The target is a phosphoesterase from the Terrabacteria group, possibly one domain of the full protein: MKTLLIIADTHMPKRAKNIPSKLEKVLLEGVDLIIHAGDIQTKEMHNKFKQYAGVYAVYGNVDEEQLRQELPLRTIFEIEGVRIGLTHGHGKTKTTQKRALELFDVDQVDVIIYGHSHIPVVKKVDTIVMFNPGSATDKRRQEKFSFGKMTINEGTFELEHIFYSSKE

The starting design is an 80-residue minibinder: QREEIRERFSAAAERFRAEFRLIRGVEASFPLEDAREATFRLEFDLENLPKGSRGEQLDRAVDLYQRFMSEFLAIFRELQ

Predicted starting complex, target first:
Amino acid sequence: MKTLLIIADTHMPKRAKNIPSKLEKVLLEGVDLIIHAGDIQTKEMHNKFKQYAGVYAVYGNVDEEQLRQELPLRTIFEIEGVRIGLTHGHGKTKTTQKRALELFDVDQVDVIIYGHSHIPVVKKVDTIVMFNPGSATDKRRQEKFSFGKMTINEGTFELEHIFYSSKE
Amino acid sequence: QREEIRERFSAAAERFRAEFRLIRGVEASFPLEDAREATFRLEFDLENLPKGSRGEQLDRAVDLYQRFMSEFLAIFRELQ
Repeated sequence: MKTLLIIADTHMPKRAKNIPSKLEKVLLEGVDLIIHAGDIQTKEMHNKFKQYAGVYAVYGNVDEEQLRQELPLRTIFEIEGVRIGLTHGHGKTKTTQKRALELFDVDQVDVIIYGHSHIPVVKKVDTIVMFNPGSATDKRRQEKFSFGKMTINEGTFELEHIFYSSKE
Repeated sequence: QREEIRERFSAAAERFRAEFRLIRGVEASFPLEDAREATFRLEFDLENLPKGSRGEQLDRAVDLYQRFMSEFLAIFRELQ
């Protein structure tokens, strides 16, 4: 069984000086991996997340130059037999979801995790489950901040959105 | 107010739980800790689904989850 914390668009320190307490509680309880769908903002915060667990990350449109040089635009990895595509979804034309979907062939992935819009989403397109965790620190027009979790066990998997009102 | 949000959330959750029970191989939970926090969980048991209906059951489950999440957010917006 593997537990994945799924976050995006944390924009730190610009949108939050500290990791929100609801998110930090999950990190301190322990996760097997952190999946960050981009717009971390700073290398310092990338390093801070790595103190809790291994990190799969991609760059987003506001990430500083050092992160854009270190992180990929997209990546694919496999956890307990589930193939996961990860990207931010930034770009011109089309919707964020469509841009994220188009970066992967339908038979490469079972799940696509993306960010950018700051909107929590789960949607199935063909055989792919698309998942956006929302933003833990920058809810924009959403009523709540959010992040996701994925628990993968042999033959089952679980998706979660966790919503909260305060980024303190 | 927090109590009003909890009542409306609980009523919506009961409706969606009834619909989720009709979907084989899927379990859902919607724990509400207080008016400021919520967790939406959807679990898939892919091994217990008949192969011929697996795609349809997953489609239904994901659609219900998204609709419930949208209804929850609407409840908070209305009560602001």

The site centres on the target strand running from T156 to Y164. The binder's second strand pairs with it through backbone hydrogen bonds, while the binder's second helix lies across target residues P120 to K124 and reaches E143 and K144. Every structure and binding effect described here is computed, not measured. Each candidate makes one substitution in the current lead, initially the starting design.

Q: Is predicted binding to the target enhanced by L46->Y?

A: Yes, enhanced. Position 46 sits in the loop after the binder's second strand. Leucine packs against target F157, whereas tyrosine rests on G155, and both form a backbone hydrogen bond with that glycine. A flat ring may suit the exposed backbone of a residue with no side chain. Y46 is carried forward.

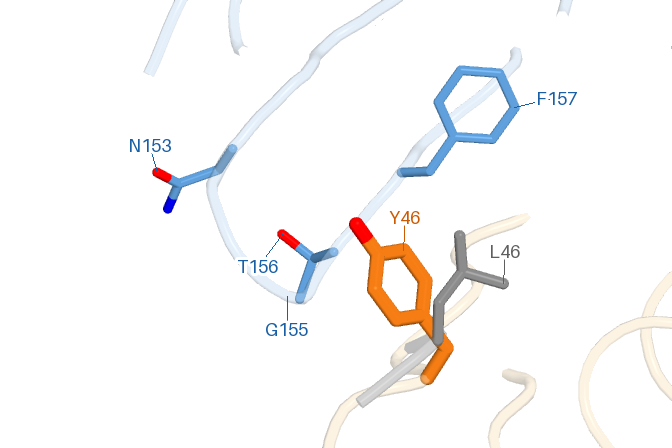
L46->Y near target G155, T156 and F157, with the old side chain gray, the new one orange and target residues blue. Dashes in these pictures mark polar contacts in a single prediction; the discussion ignores those that don't recur across predictions.

Q: I'm curious: does R36->D leave the target bound more firmly in the model than the current lead does?

A: Yes, much more firmly. In the loop before the binder's second strand, aspartate keeps arginine's backbone hydrogen bond to target K144 but trades the bonds to S165 for packing. Binder E47 also gains a backbone bond with target G155. Replacing a positive charge with a negative one beside K144 plausibly helps. D36 joins the current lead.

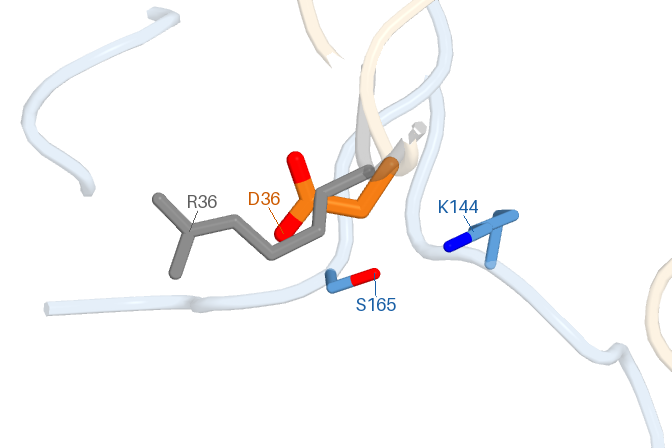
R36->D beside target K144 and S165.

Q: Could you help me check whether the A38->M version is predicted to be a better binder than the current lead?

A: No, it is a far poorer binder. This strand position keeps its backbone pairing with target F163, and methionine adds packing on the ring. However, binder D36 loses its hydrogen bond to target K144, and binder E37 and Y46 lose packing on Y164 and T156. The larger side chain may unsettle its neighbours, so A38 stays.

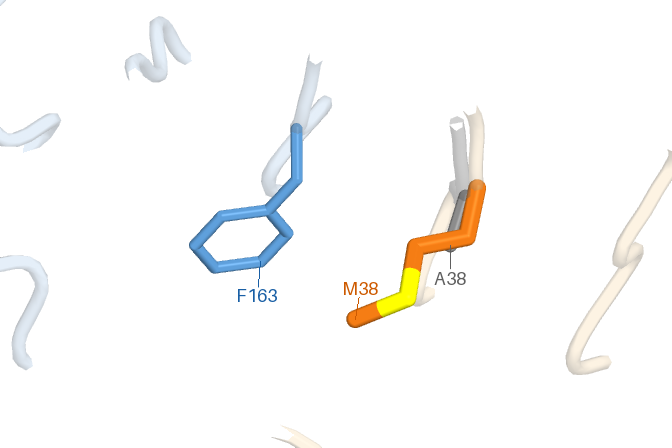
A38->M beside target F163.

Q: How does L42->I affect the computed thermodynamic favourability of binding?

A: It goes down. Both residues pair with the backbone of target L159 midway along the binder strand, and binder F44 and Y46 even gain packing on target F157. The contacts do not explain the decline, although isoleucine's branch near the backbone may fit less comfortably. L42 stays.

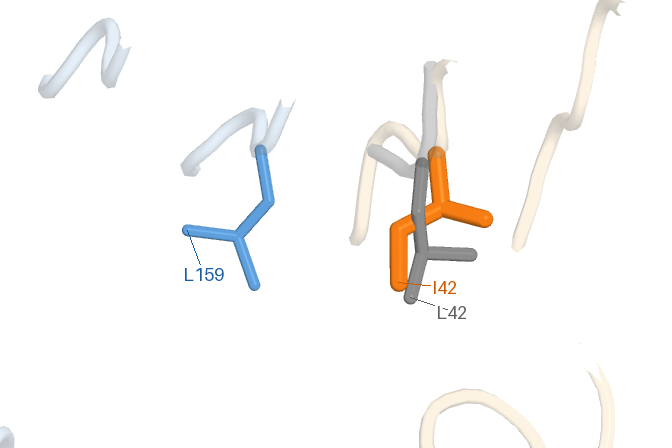
L42->I beside target L159.

Q: Does the L73->W variant show enhanced binding in the prediction?

A: No, greatly diminished. From the binder's second helix, leucine packs against target K144 and F163. With tryptophan, the model cannot place the binder reliably, so the new contacts are unknown. The double ring is probably too bulky for this space, and L73 is retained.

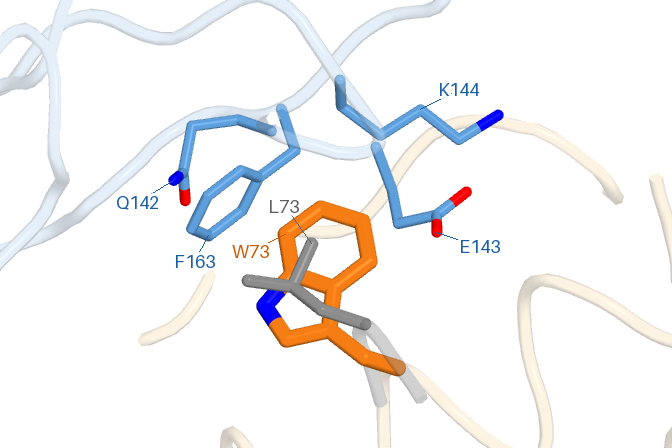
L73->W near target Q142, E143, K144 and F163.

Q: I would appreciate your insight: is E37->N expected to hold the target more firmly than the current lead?

A: No, less firmly. This loop glutamate forms a salt bridge with target K22 and packs on Y164. Shorter, uncharged asparagine only grazes them, and binder D36 swaps its bond to target K144 for a backbone bond with S165. Both charge and reach appear useful, so E37 stays.

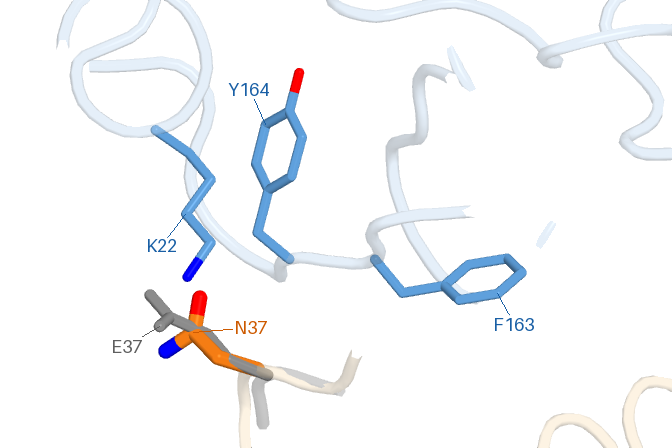
E37->N near target K22, F163 and Y164.

Q: Please check this one for me: does the model make Y46->Q a better binder than the current lead?

A: No, a much poorer one. Glutamine keeps the backbone bond with target G155 but loses the packing that tyrosine now makes on G155 and T156. Binder E47 and D36 also lose their bonds to target G155 and K144. A flexible polar side chain seems a poor replacement for the ring's broad surface. Y46 remains.

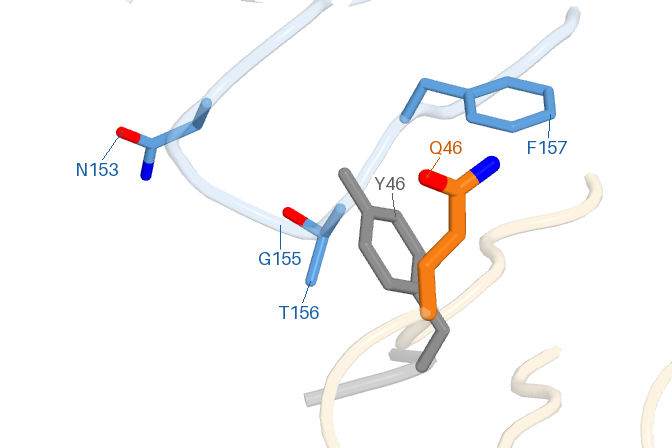
Y46->Q near target G155, T156 and F157.

Q: What does L58->W do to the predicted favourability of binding?

A: It goes down sharply. Leucine, early in the binder's second helix, packs against target K124 and V129. The tryptophan candidate yields no trustworthy binding arrangement. As at position 73, the likely problem is too much bulk where the helix meets the target. L58 is kept.

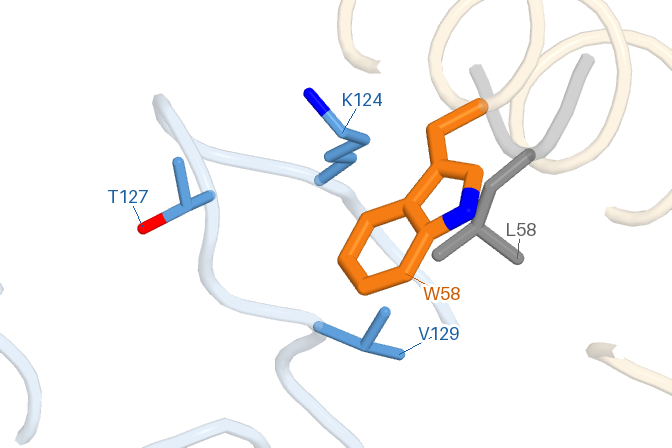
L58->W near target K124, T127 and V129.

Q: Is modelled binding enhanced by V62->T?

A: No, diminished. This helix valine packs on target V122 and K123, while threonine retains only V122. Binder D59 also loses its salt bridge with target K124, and binder G55 and Q80 lose hydrogen bonds to K124 and E143. The two side chains have similar shapes, which suggests that a hydroxyl is unwelcome in this nonpolar contact. V62 stays.

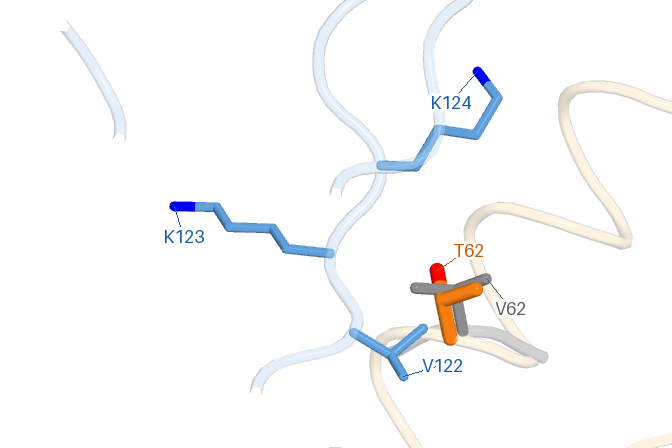
V62->T beside target V122, K123 and K124.

Q: I wonder whether E43->R leaves the target more firmly bound than the current lead does. What is the prediction?

A: Yes, far more firmly. On the binder strand, glutamate puts a negative charge close to target E158. Arginine still packs on E158 and removes the likely repulsion, though no salt bridge is seen. Binder Y65 and F72 also gain packing on target H161 and K144. R43 is carried forward alongside D36 and Y46.

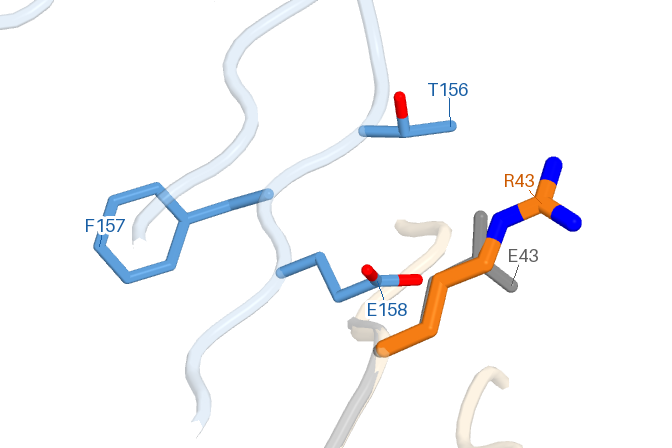
E43->R near target T156, F157 and E158.

Q: My supervisor asks whether T39->H is a better binder than the current lead. What does the model say?

A: No, it is a poorer binder. Threonine on the binder strand hardly meets the target, whereas histidine hydrogen-bonds to target E160 and packs on I162. Meanwhile binder D36 loses its hydrogen bond to target K144, and binder E37 and R41 lose packing on Y164 and E158. The new contacts apparently cost more than they return, so T39 stays.

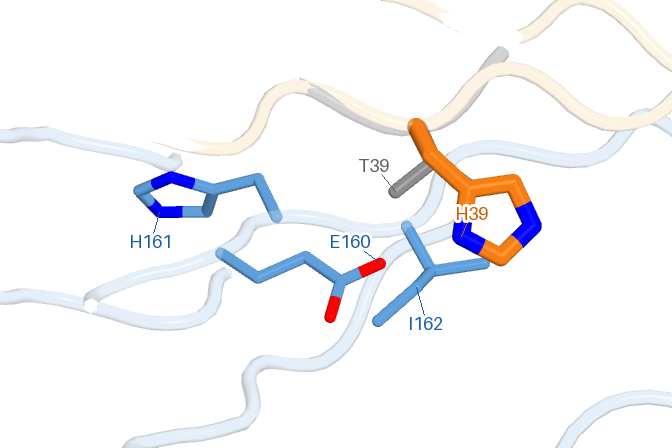
T39->H near target E160, H161 and I162.

Q: How is the computed favourability of binding affected by E71->R?

A: It goes down. Neither residue makes a lasting target contact from this position on the binder's second helix, yet binder Y65 and F72 lose packing on target H161 and K144. Any effect is presumably indirect, and the contacts leave its cause unclear. E71 is retained.

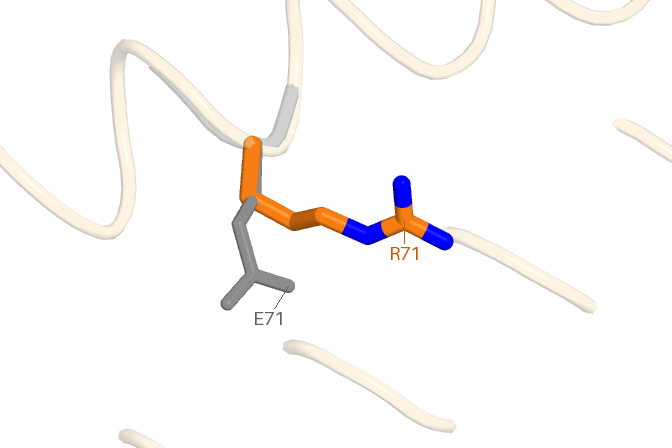
E71->R, with no target residue close enough to be drawn.

Q: With R43 now in the current lead, is predicted binding enhanced by A38->M?

A: No, greatly diminished. Methionine preserves the backbone pairing with target F163, this time without packing on the ring. Binder D36 loses its hydrogen bonds to target K144 and S165, along with the salt bridge it now makes to K144. D36 suffers in both methionine candidates, which suggests that a small residue at 38 lets the adjoining loop settle. A38 stays.

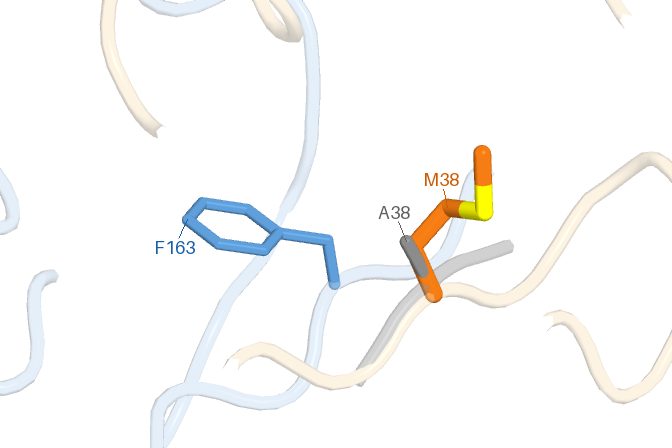
A38->M next to target F163.

Q: I'd value your view: does G55->D leave the target bound more firmly than the current lead does, as modelled?

A: No, about as firmly. Glycine near the start of the binder's second helix only brushes target K124, while aspartate forms a salt bridge with it. That lysine already pairs with binder D59, so a second acidic partner may add little. The current lead keeps G55.

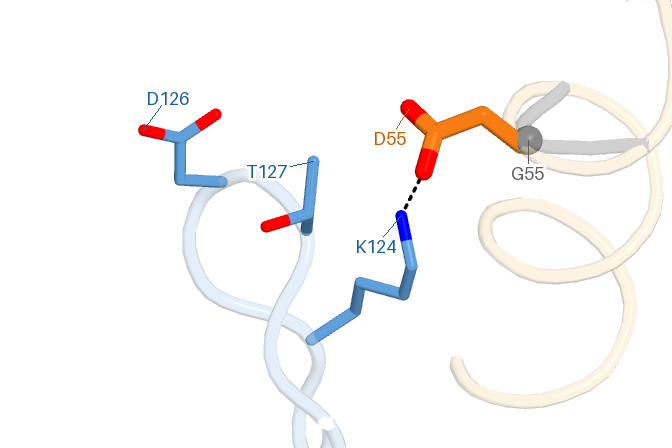
G55->D near target K124, D126 and T127.

Q: Could you check whether the E47->L version is expected to be a better binder than the current lead?

A: No, they are on par. In this binder loop, leucine keeps glutamate's packing on target G155 but lacks its backbone bond. Binder D45 loses packing on target T156, while binder T39 and Y65 gain it on E160 and L159. These changes may roughly cancel, and the charge at 47 seems dispensable. E47 stays.

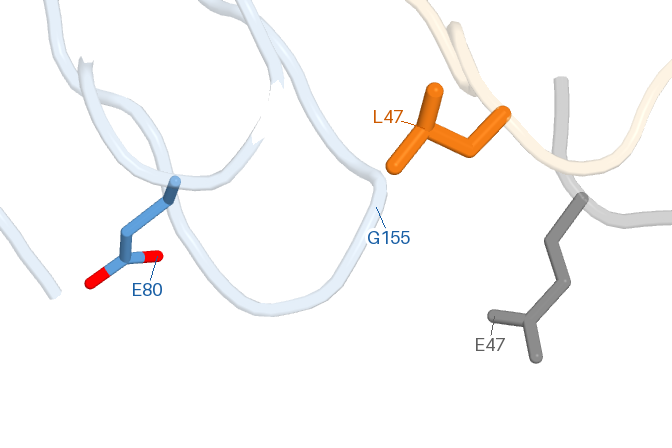
E47->L near target E80 and G155, with the old binder laid onto the new pose.

Q: How does the predicted thermodynamic favourability of binding respond to R43->A?

A: It goes down. Alanine still touches target E158 from the binder strand, but binder Y46 and Y65 lose packing on target T156 and H161. Since alanine also avoids glutamate's like charge, arginine probably offers more than relief from repulsion, through its positive charge, its length or both. R43 remains.

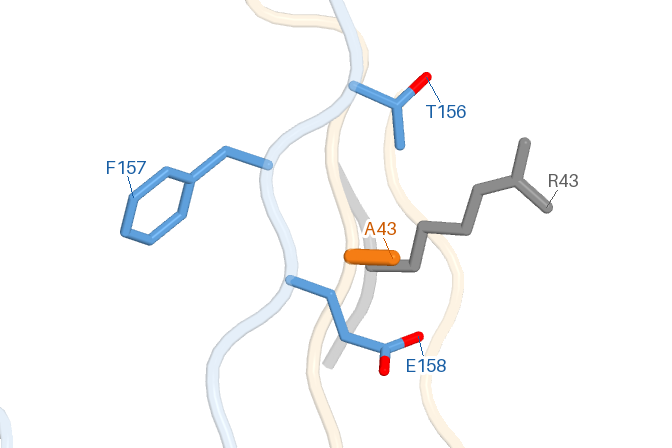
R43->A near target T156, F157 and E158.

Q: Is computed binding to the target enhanced by E37->T?

A: No, greatly diminished. Threonine in this binder loop hydrogen-bonds to target K22 but gives up the salt bridge and the packing on Y164. Binder D36 also loses its hydrogen bond and salt bridge to target K144. As with asparagine, a short neutral side chain seems unable to replace glutamate. E37 stays.

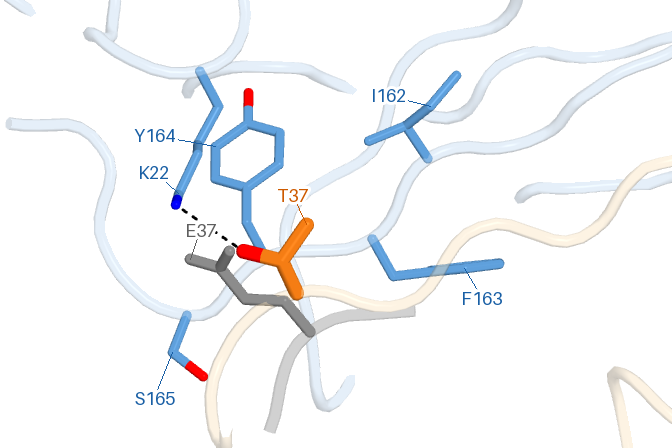
E37->T near target K22, F163 and Y164.

The best design overall combines L46->Y, R36->D and E43->R. It has a confidently modelled interface and is predicted to bind far better than the starting design: QREEIRERFSAAAERFRAEFRLIRGVEASFPLEDADEATFRLRFDYENLPKGSRGEQLDRAVDLYQRFMSEFLAIFRELQ

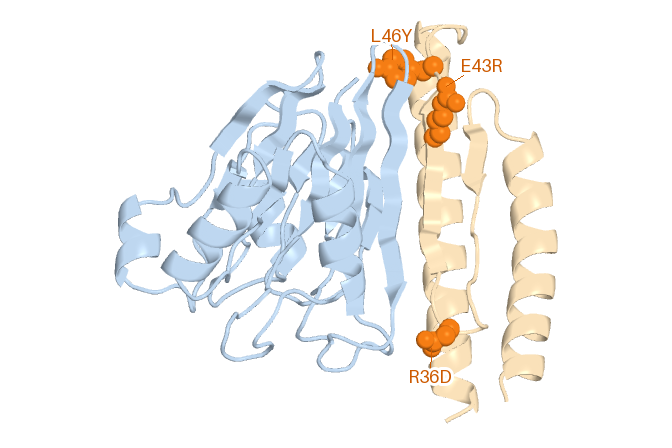
The final complex, with the target pale blue, the binder pale orange and side chains that differ from the start shown as orange spheres.

For this target, the predictions favor a binder strand whose positions 38, 40, 42 and 44 pair with the backbone of target F163, H161, L159 and F157. Alanine is preferred over methionine at 38, leucine over isoleucine at 42, and tyrosine over leucine or glutamine at 46, against target G155 and T156. They also favor matching the local charge: acidic binder D36 and E37 face target K144 and K22, while basic R43 faces target E158, beside the untested salt bridges from binder R41 to E158 and E160.

On the helix, the predictions favor moderately sized nonpolar residues: binder L58 against target K124 and V129, V62 against V122 and K123, and L73 against K144 and F163. Binder Y65, M69, F72 and F76 complete that face but are not varied here. The changes to avoid are tryptophan at 58 or 73, threonine at 62, short neutral residues at 37, histidine at 39 and arginine at 71. An extra contact is no guarantee of better predicted binding, especially when it comes at the expense of those made by binder D36 and E37.